The target is the transcriptional regulator CtsR from Halanaerobiales.

Target sequence: MSSLSDQIEKYLSKKISEYQGKVKIKRNQLAENFDCAPSQINYVLNTRFTVEKGYVVESQRGGGGFIKIIKVTLNSETEVIQKVINKLDNAINQREAKGIIKRLYENSLISKREFHLMKRAVDRNVLETSLPERDYLRGRILKNMLEVIFKVN

Starting minibinder sequence: PTPEELKELKKELKDAQADFKEASGRAALSLKLAKETGSKAEKKRNLDLAGILGNQAFSLRVSIAFLKKEIAQ

A model of the two together, with the target as the first chain:
């Protein structure tokens, strides 16, 4: 039996596939289609369509605008990859960072040795600072590693 | 999940819970200090810090809920 979140995820995934990795949908229309609150849509976006799972979600504030979901392919969309790197100017937690690193390895963009080194470099036990600063430091470290991998200054 | 995947998820959960305790505890302390200070500058600084830490705690709460669901499968 599929939960409402699972149904919304399946619908969006299908639309993303139909539109070659990108979809733009009005938040209100999506909520109406599933007879749910906009907060349920936000929950699905925040948990199922995350950067560590290979997605970039853009939405307008206020809830009445469009949601744009882009499936990141590491070899095909320079602008999407740059948007991921730009988000690393903000704080990033350990799970988010390791998800990005895992995706790089799964796409054969980094070696097994690099994968393990990078995961340790962003680990909370290595970054001996407190929050909130630890997550900002993590973002800067990961950003620099990605700039080398994708040759982005 | 495999036994190896389950072990990793449990470690991730433990780490996220430790970070949540750190962020929420510091947010609560910053709010208390903001209420106790007579200085407008110090009050603003503590409210800003509490806001940043509060946002980080919220993100961790979402991650923790997700990790618990993954482990329970």

All structures and binding changes described here are computational predictions, not experimental observations.

The first trial makes the swap K69→I in helix 2 of the binder, where the lysine has no lasting contact with the target. Relative to the starting design, which serves as the parent sequence until a variant improves on it, the predicted outcome is a large loss in binding. The variant cannot be placed reliably on the target, a result the lysine's contacts do not explain.

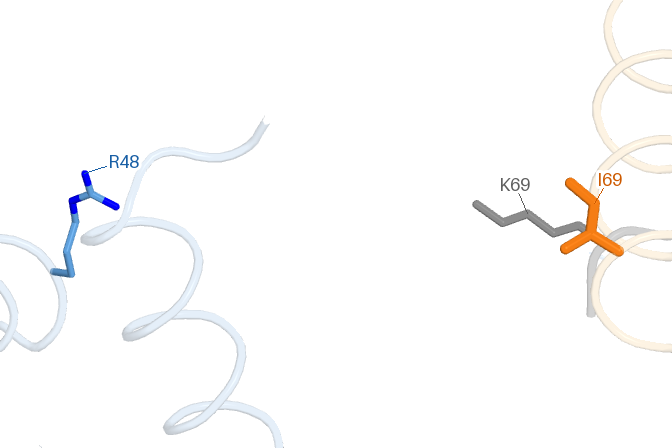
The K69→I swap, with the old side chain in gray, the new one in orange and target residue R48 in blue. Each close-up shows one of several predicted models, with close polar atoms joined by dashes; the discussion ignores those that don't recur across predictions.

In helix 1, D19→S replaces an aspartate that rests against the target's R124 and L131 and forms salt bridges with R124 and R134. Computed against the parent sequence, the outcome is strongly negative for binding. No dependable binding mode emerges, probably because a small, neutral serine cannot supply the charge that pairs with the arginines.

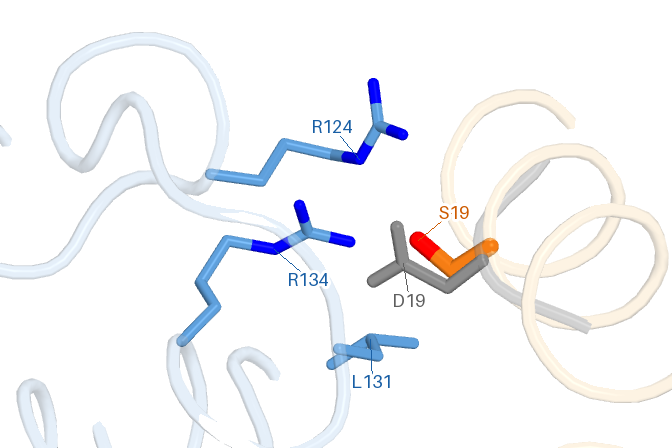
D19→S laid onto the parent's pose, with target residues R124, L131 and R134.

The next trial, D19→P, exchanges the same arginine-bound aspartate for proline. This variant's predicted grip on the target is far looser than before, and its placement is uncertain. Proline removes the charge as serine does and, lacking a backbone amide hydrogen, may also distort helix 1.

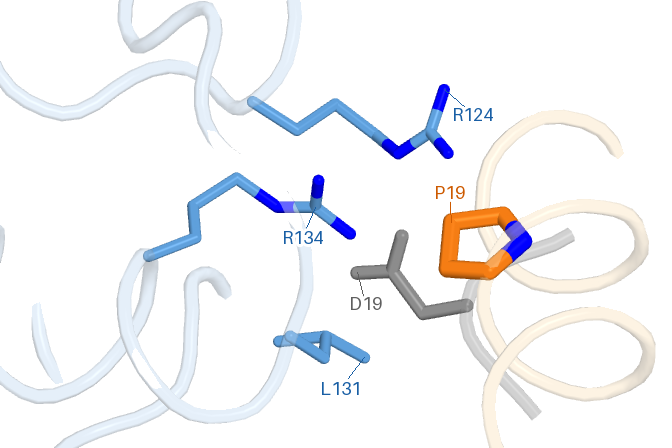
D19→P superimposed on the parent's pose, with target residues R124, L131 and R134.

On helix 2, L53→F alters a leucine that lies against the target's L131 and P132. With phenylalanine in place, the binder is expected to hold the target much more loosely. The model finds no convincing arrangement for the complex, suggesting that this nonpolar patch accommodates leucine but not a larger, rigid ring.

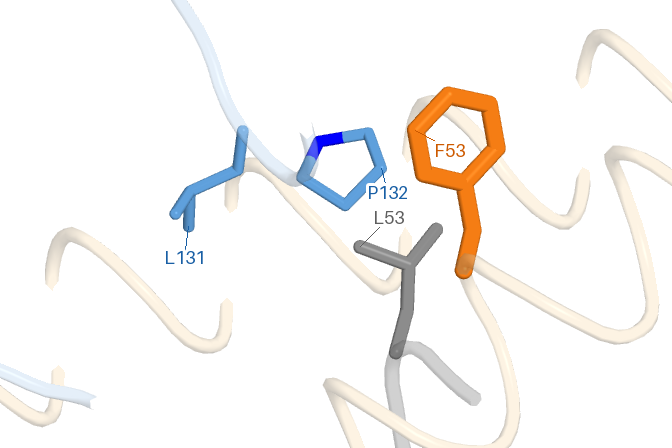
L53→F beside target residues L131 and P132.

The neighboring swap, I52→M, changes an isoleucine that also touches the target's P132. Modelled in complex with the target, the variant appears to be a stronger binder. Methionine keeps the P132 contact and reaches the target's Y136, plausibly because its unbranched chain is longer and more flexible.

Elsewhere, binder E12 gains a salt bridge to target K98, and binder Q56 and L60 settle against target A91 and N93, respectively. Binder D15 loses its hydrogen bond to target Q94, while binder E22 loses its packing and backbone hydrogen bond with target L131. This variant becomes the parent sequence.

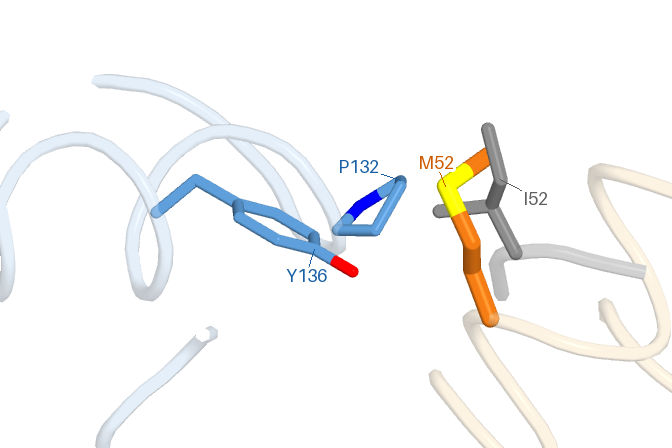
I52→M with target residues P132 and Y136.

Farther along helix 2, L67→Y replaces a leucine that leans on the target's R95. The prediction is that this variant binds far better. Tyrosine lies against the same arginine, and an aromatic ring may suit the flat, charged guanidinium group better than leucine does. Binder E12 also gains a hydrogen bond to target Q94, while binder L60 eases away from target N93. Y67 joins M52 in the parent sequence.

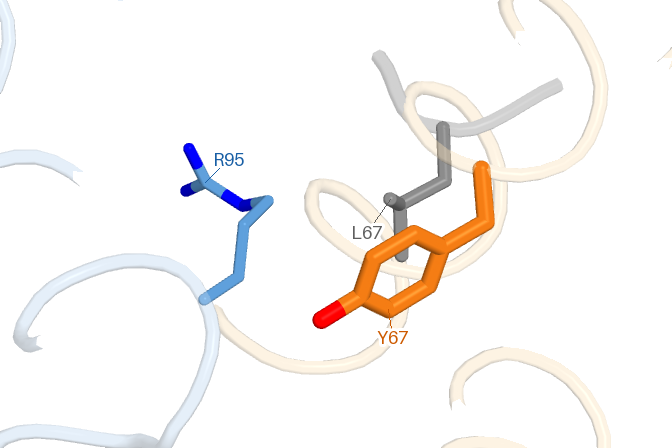
L67→Y next to target residue R95.

One helical turn back, S63→E changes a serine that hydrogen-bonds to the target's N93 and R95 and sits against R95. Compared with the parent sequence, the computed outcome is a large loss in binding. Glutamate still touches R95 and forms a salt bridge with target R124, and binder S59 picks up a hydrogen bond to N93. These additions apparently cannot compensate for the serine's lost hydrogen bonds and compact fit.

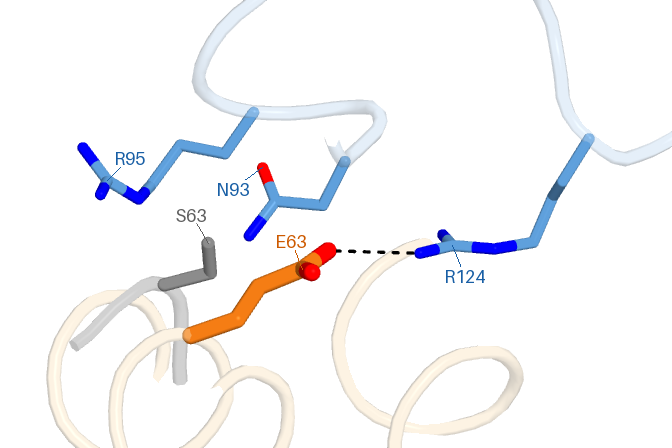
S63→E among target residues N93, R95 and R124.

The swap L60→N concerns a helix 2 leucine that only grazes the target's N93 and L131. Computed against the parent sequence, the outcome is positive for binding. Asparagine itself merely brushes N93, but in helix 1, binder E8 and K11 gain salt bridges to target K119 and D123, respectively. K11 also approaches the like-charged target K98, and binder D15 loses a salt bridge to target R124. A polar residue may suit this loosely packed site, although its own contacts do not explain the gain. N60 is carried forward with M52 and Y67.

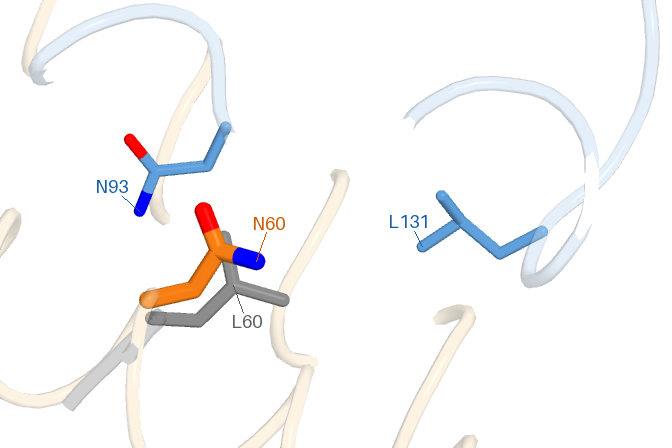
L60→N with target residues N93 and L131.

In helix 1, E12→P replaces a glutamate that hydrogen-bonds to the target's Q94, packs and pairs with its K98, and lies near its like-charged D123. The variant's modelled hold on the target is much weaker than before. No well-defined complex results, presumably because proline can make neither the hydrogen bond nor the salt bridge and may bend the helix.

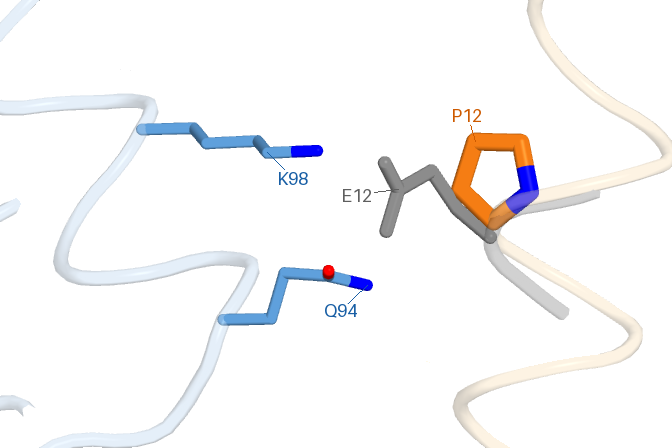
E12→P near target residues Q94 and K98.

The trial of F66→Y adds a hydroxyl to a helix 2 ring that rests on the target's R95. With this swap, the binder is predicted to bind about as before. Tyrosine keeps the same contact, which suggests that the ring does the work and the hydroxyl adds little. The parent sequence retains F66.

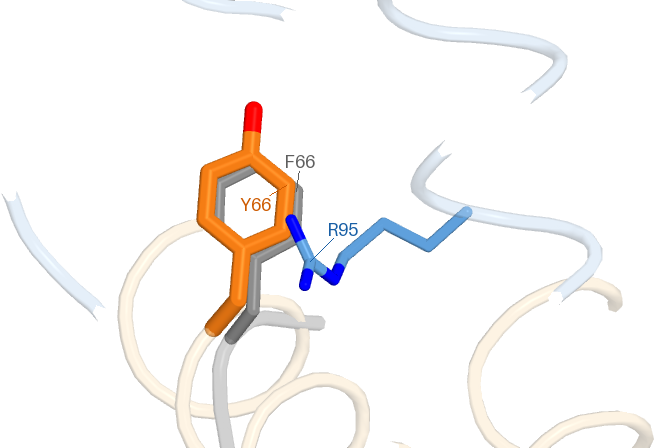
F66→Y beside target residue R95.

The swap D19→N substitutes an amide for the aspartate, which in the current parent sequence bridges the target's R124 and R134, touches R124 and sits near the target's acidic D135. In the modelled complex, the variant appears to be a far weaker binder, with no reliably defined position. Because asparagine nearly matches aspartate in size, the likely cause is the missing charge.

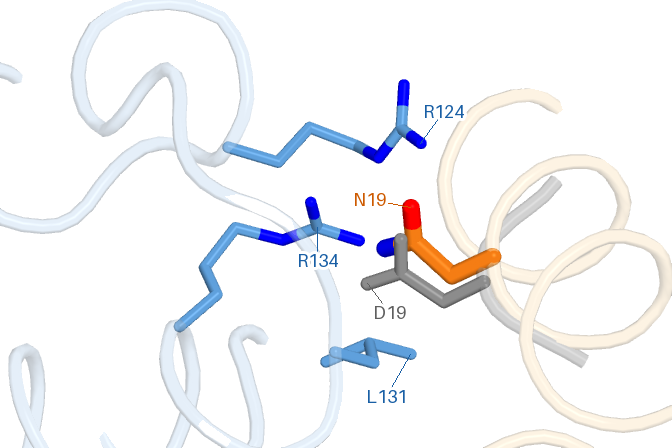
D19→N laid onto the parent's pose, with target residues R124, L131 and R134.

Also in helix 1, K11→N changes a lysine that forms a salt bridge with the target's D123 while lying close to its positively charged K98. According to the prediction, this variant binds much worse. Asparagine makes no persistent target contact, binder E8 loses its bridge to target K119, and binder E12 draws away from D123 and no longer packs against K98. New links from binder D15 to target R124 and from binder S59 to target E96 do not appear to compensate. The lysine's attraction to D123 probably outweighs any repulsion from K98.

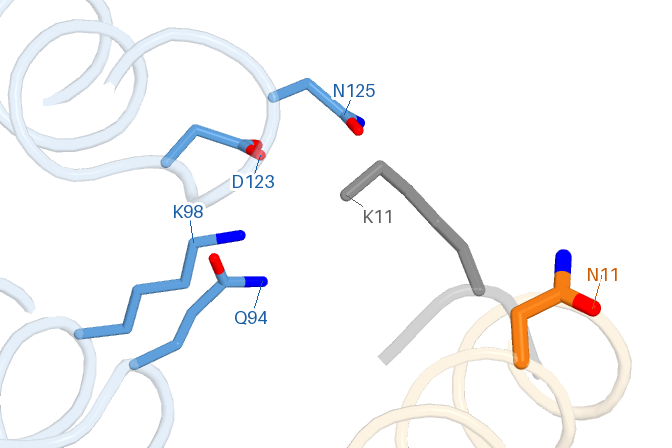
K11→N with target residues Q94, K98, D123 and N125.

With E12→Y, an aromatic side chain replaces the glutamate that engages the target's Q94 and K98. Taking the parent sequence as the reference, the predicted result is a large drop in binding. Tyrosine lies against K98 and hydrogen-bonds to it, but the salt bridge and the bond to Q94 are gone. Binder E22 also loses its bridge to target R124, and binder K11 is no longer close to K98. Neutral contact with that lysine seems a poor substitute for charge pairing.

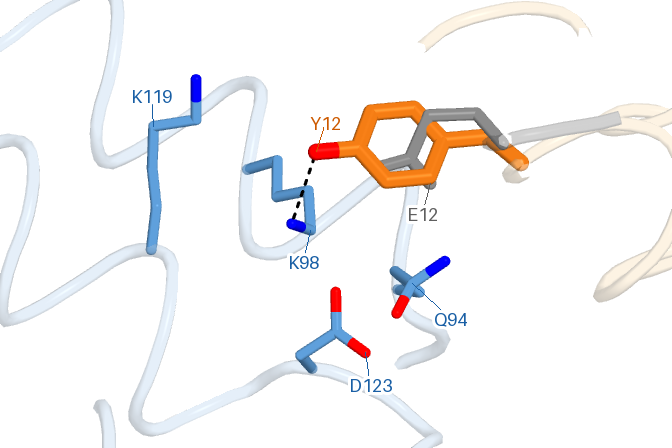
E12→Y among target residues Q94, K98, K119 and D123.

On helix 2, V62→W enlarges a valine that makes only glancing contact with the target's R95. The computed comparison with the parent sequence is essentially flat for binding. Tryptophan reaches the target's Y43 and T47, while binder K69 comes near the like-charged target R48. The added packing may be offset by that repulsion, or may simply contribute little. V62 is retained.

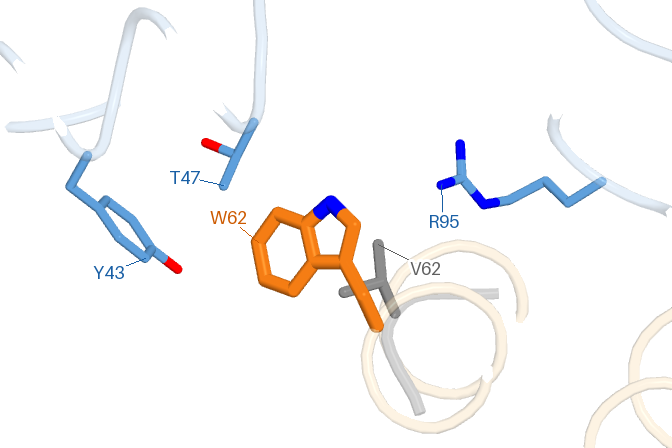
V62→W with target residues Y43, T47 and R95.

The swap R26→L changes a helix 1 arginine that hydrogen-bonds to the target's S130 and to the backbone of its L131. The variant's predicted grip is far looser than the parent's. Leucine finds no stable contact, and the binder shifts on the target. The long, hydrogen-bonding arginine therefore probably helps fix the binder against this loop.

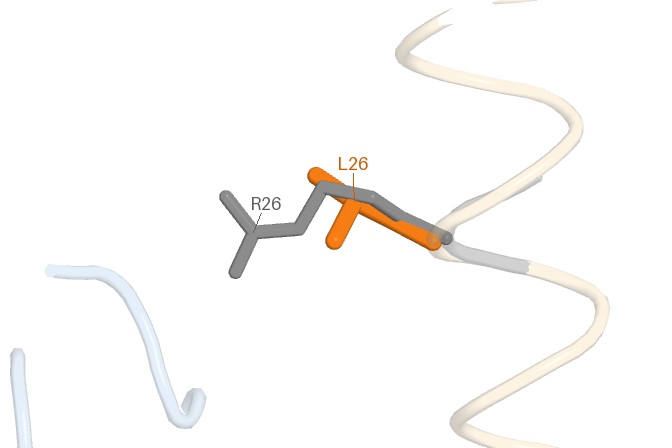
R26→L with the old binder laid onto the new pose, where no target residue is close enough to be drawn.

In E12→Q, the glutamate facing the target's Q94 and K98 becomes its corresponding amide. Once glutamine is introduced, the binder is expected to bind much more loosely. The hydrogen bond to Q94 survives, but the contacts with K98 disappear, as does the bridge from binder E8 to target K119. Together with the proline and tyrosine variants, this points to negative charge as the feature that matters at position 12.

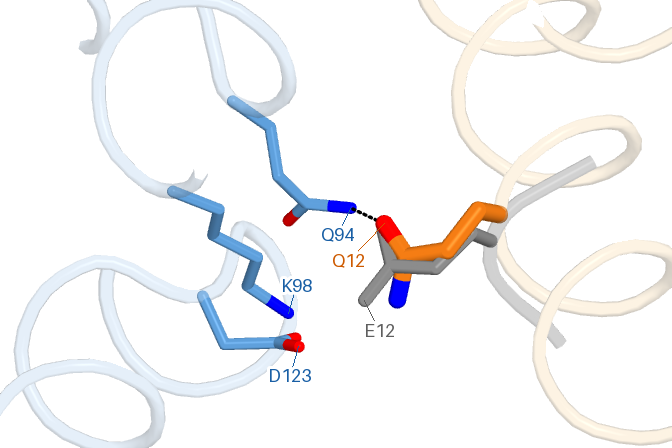
E12→Q near target residues Q94, K98 and D123.

The trial of S63→T adds a methyl group to the helix 2 serine bonded to the target's N93 and R95. Modelled with the target, the variant appears to bind far more weakly. Threonine preserves the hydrogen bonds and the packing against R95, so the contacts offer no explanation. Since glutamate also fares poorly here, the site may have little tolerance for anything larger than serine.

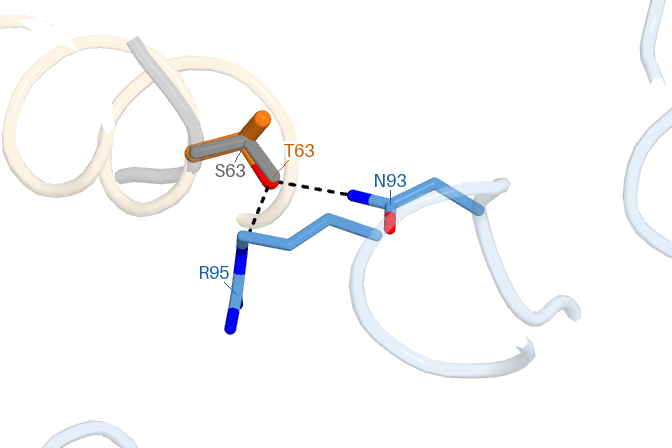
S63→T beside target residues N93 and R95.

The swap D19→F puts an aromatic ring in place of the aspartate paired with the target's R124 and R134. This variant is predicted to bind far worse, and its position on the target is unresolved. As with serine, proline and asparagine, loss of the carboxylate is the simplest explanation, here perhaps compounded by bulk.

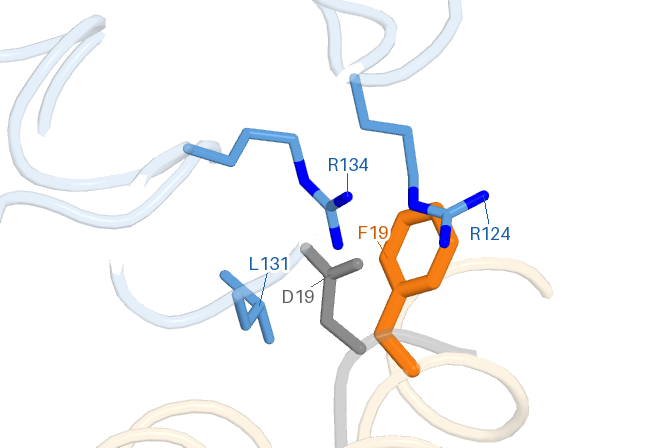
D19→F superimposed on the parent's pose, with target residues R124, L131 and R134.

On helix 2, L49→F replaces a leucine that rests against the target's P132. Relative to the parent sequence, the computed outcome is a large loss in binding. Phenylalanine still touches P132, but the salt bridges of helix 1 rearrange: binder E12 and D15 pair with target R124, while binder E8 and K11 lose target K119 and D123. K11 also moves away from target K98. The larger ring may change how the binder sits, disturbing charge pairs some distance away.

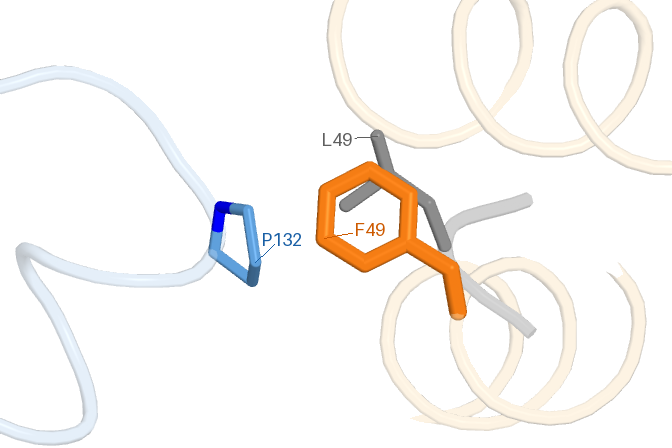
L49→F next to target residue P132.

The best design of the series combines I52→M, L60→N and L67→Y. It is predicted to bind far better than the starting design, and its interface is modelled with confidence.

Final minibinder sequence: PTPEELKELKKELKDAQADFKEASGRAALSLKLAKETGSKAEKKRNLDLAGMLGNQAFSNRVSIAFYKKEIAQ

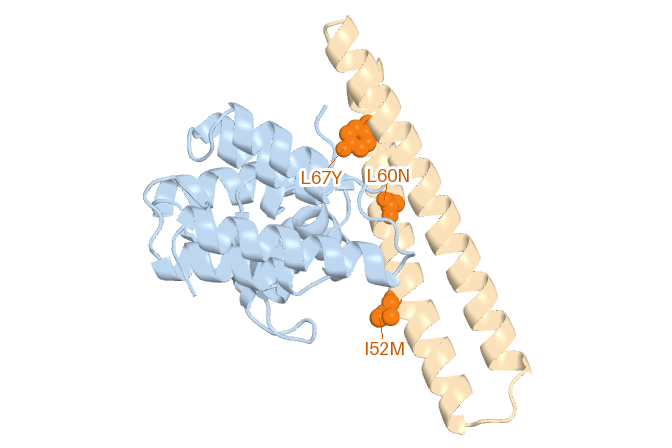
The whole final complex, with the target in pale blue, the binder in pale orange and the side chains that differ from the start as orange spheres.

Against CtsR, the predictions favor a binder whose first helix matches the target's charges position by position. They call for acidic side chains at binder position 19, facing target R124 and R134, and at position 12, facing target K98 and Q94. Even the closely related amides are poor replacements. They also favor lysine at 11 to pair with target D123, and arginine at 26 to hydrogen-bond to the target loop at S130 and L131. Binder E8, D15 and E22 extend this polar network, although no swap tests them directly.

On the second helix, the predictions favor a close fit of shape. Around the target's P132, this means leucines at binder positions 49 and 53 and a flexible methionine at 52 that reaches target Y136, with the untested binder Q56 bonding to the proline's backbone. Around the target's N93 and R95, it means a small serine at binder position 63, a polar asparagine at 60 and aromatic rings at 66 and 67. Position 66 accepts phenylalanine or tyrosine, and position 62 tolerates tryptophan without benefit.

The changes to avoid, on these predictions, are removing the charges at binder positions 11, 12, 19 and 26, placing proline at the helix 1 contact sites, introducing phenylalanine at 49 or 53, and enlarging S63. Isoleucine at 69 is also disfavored, a reminder that a residue without a lasting target contact is not necessarily free to change.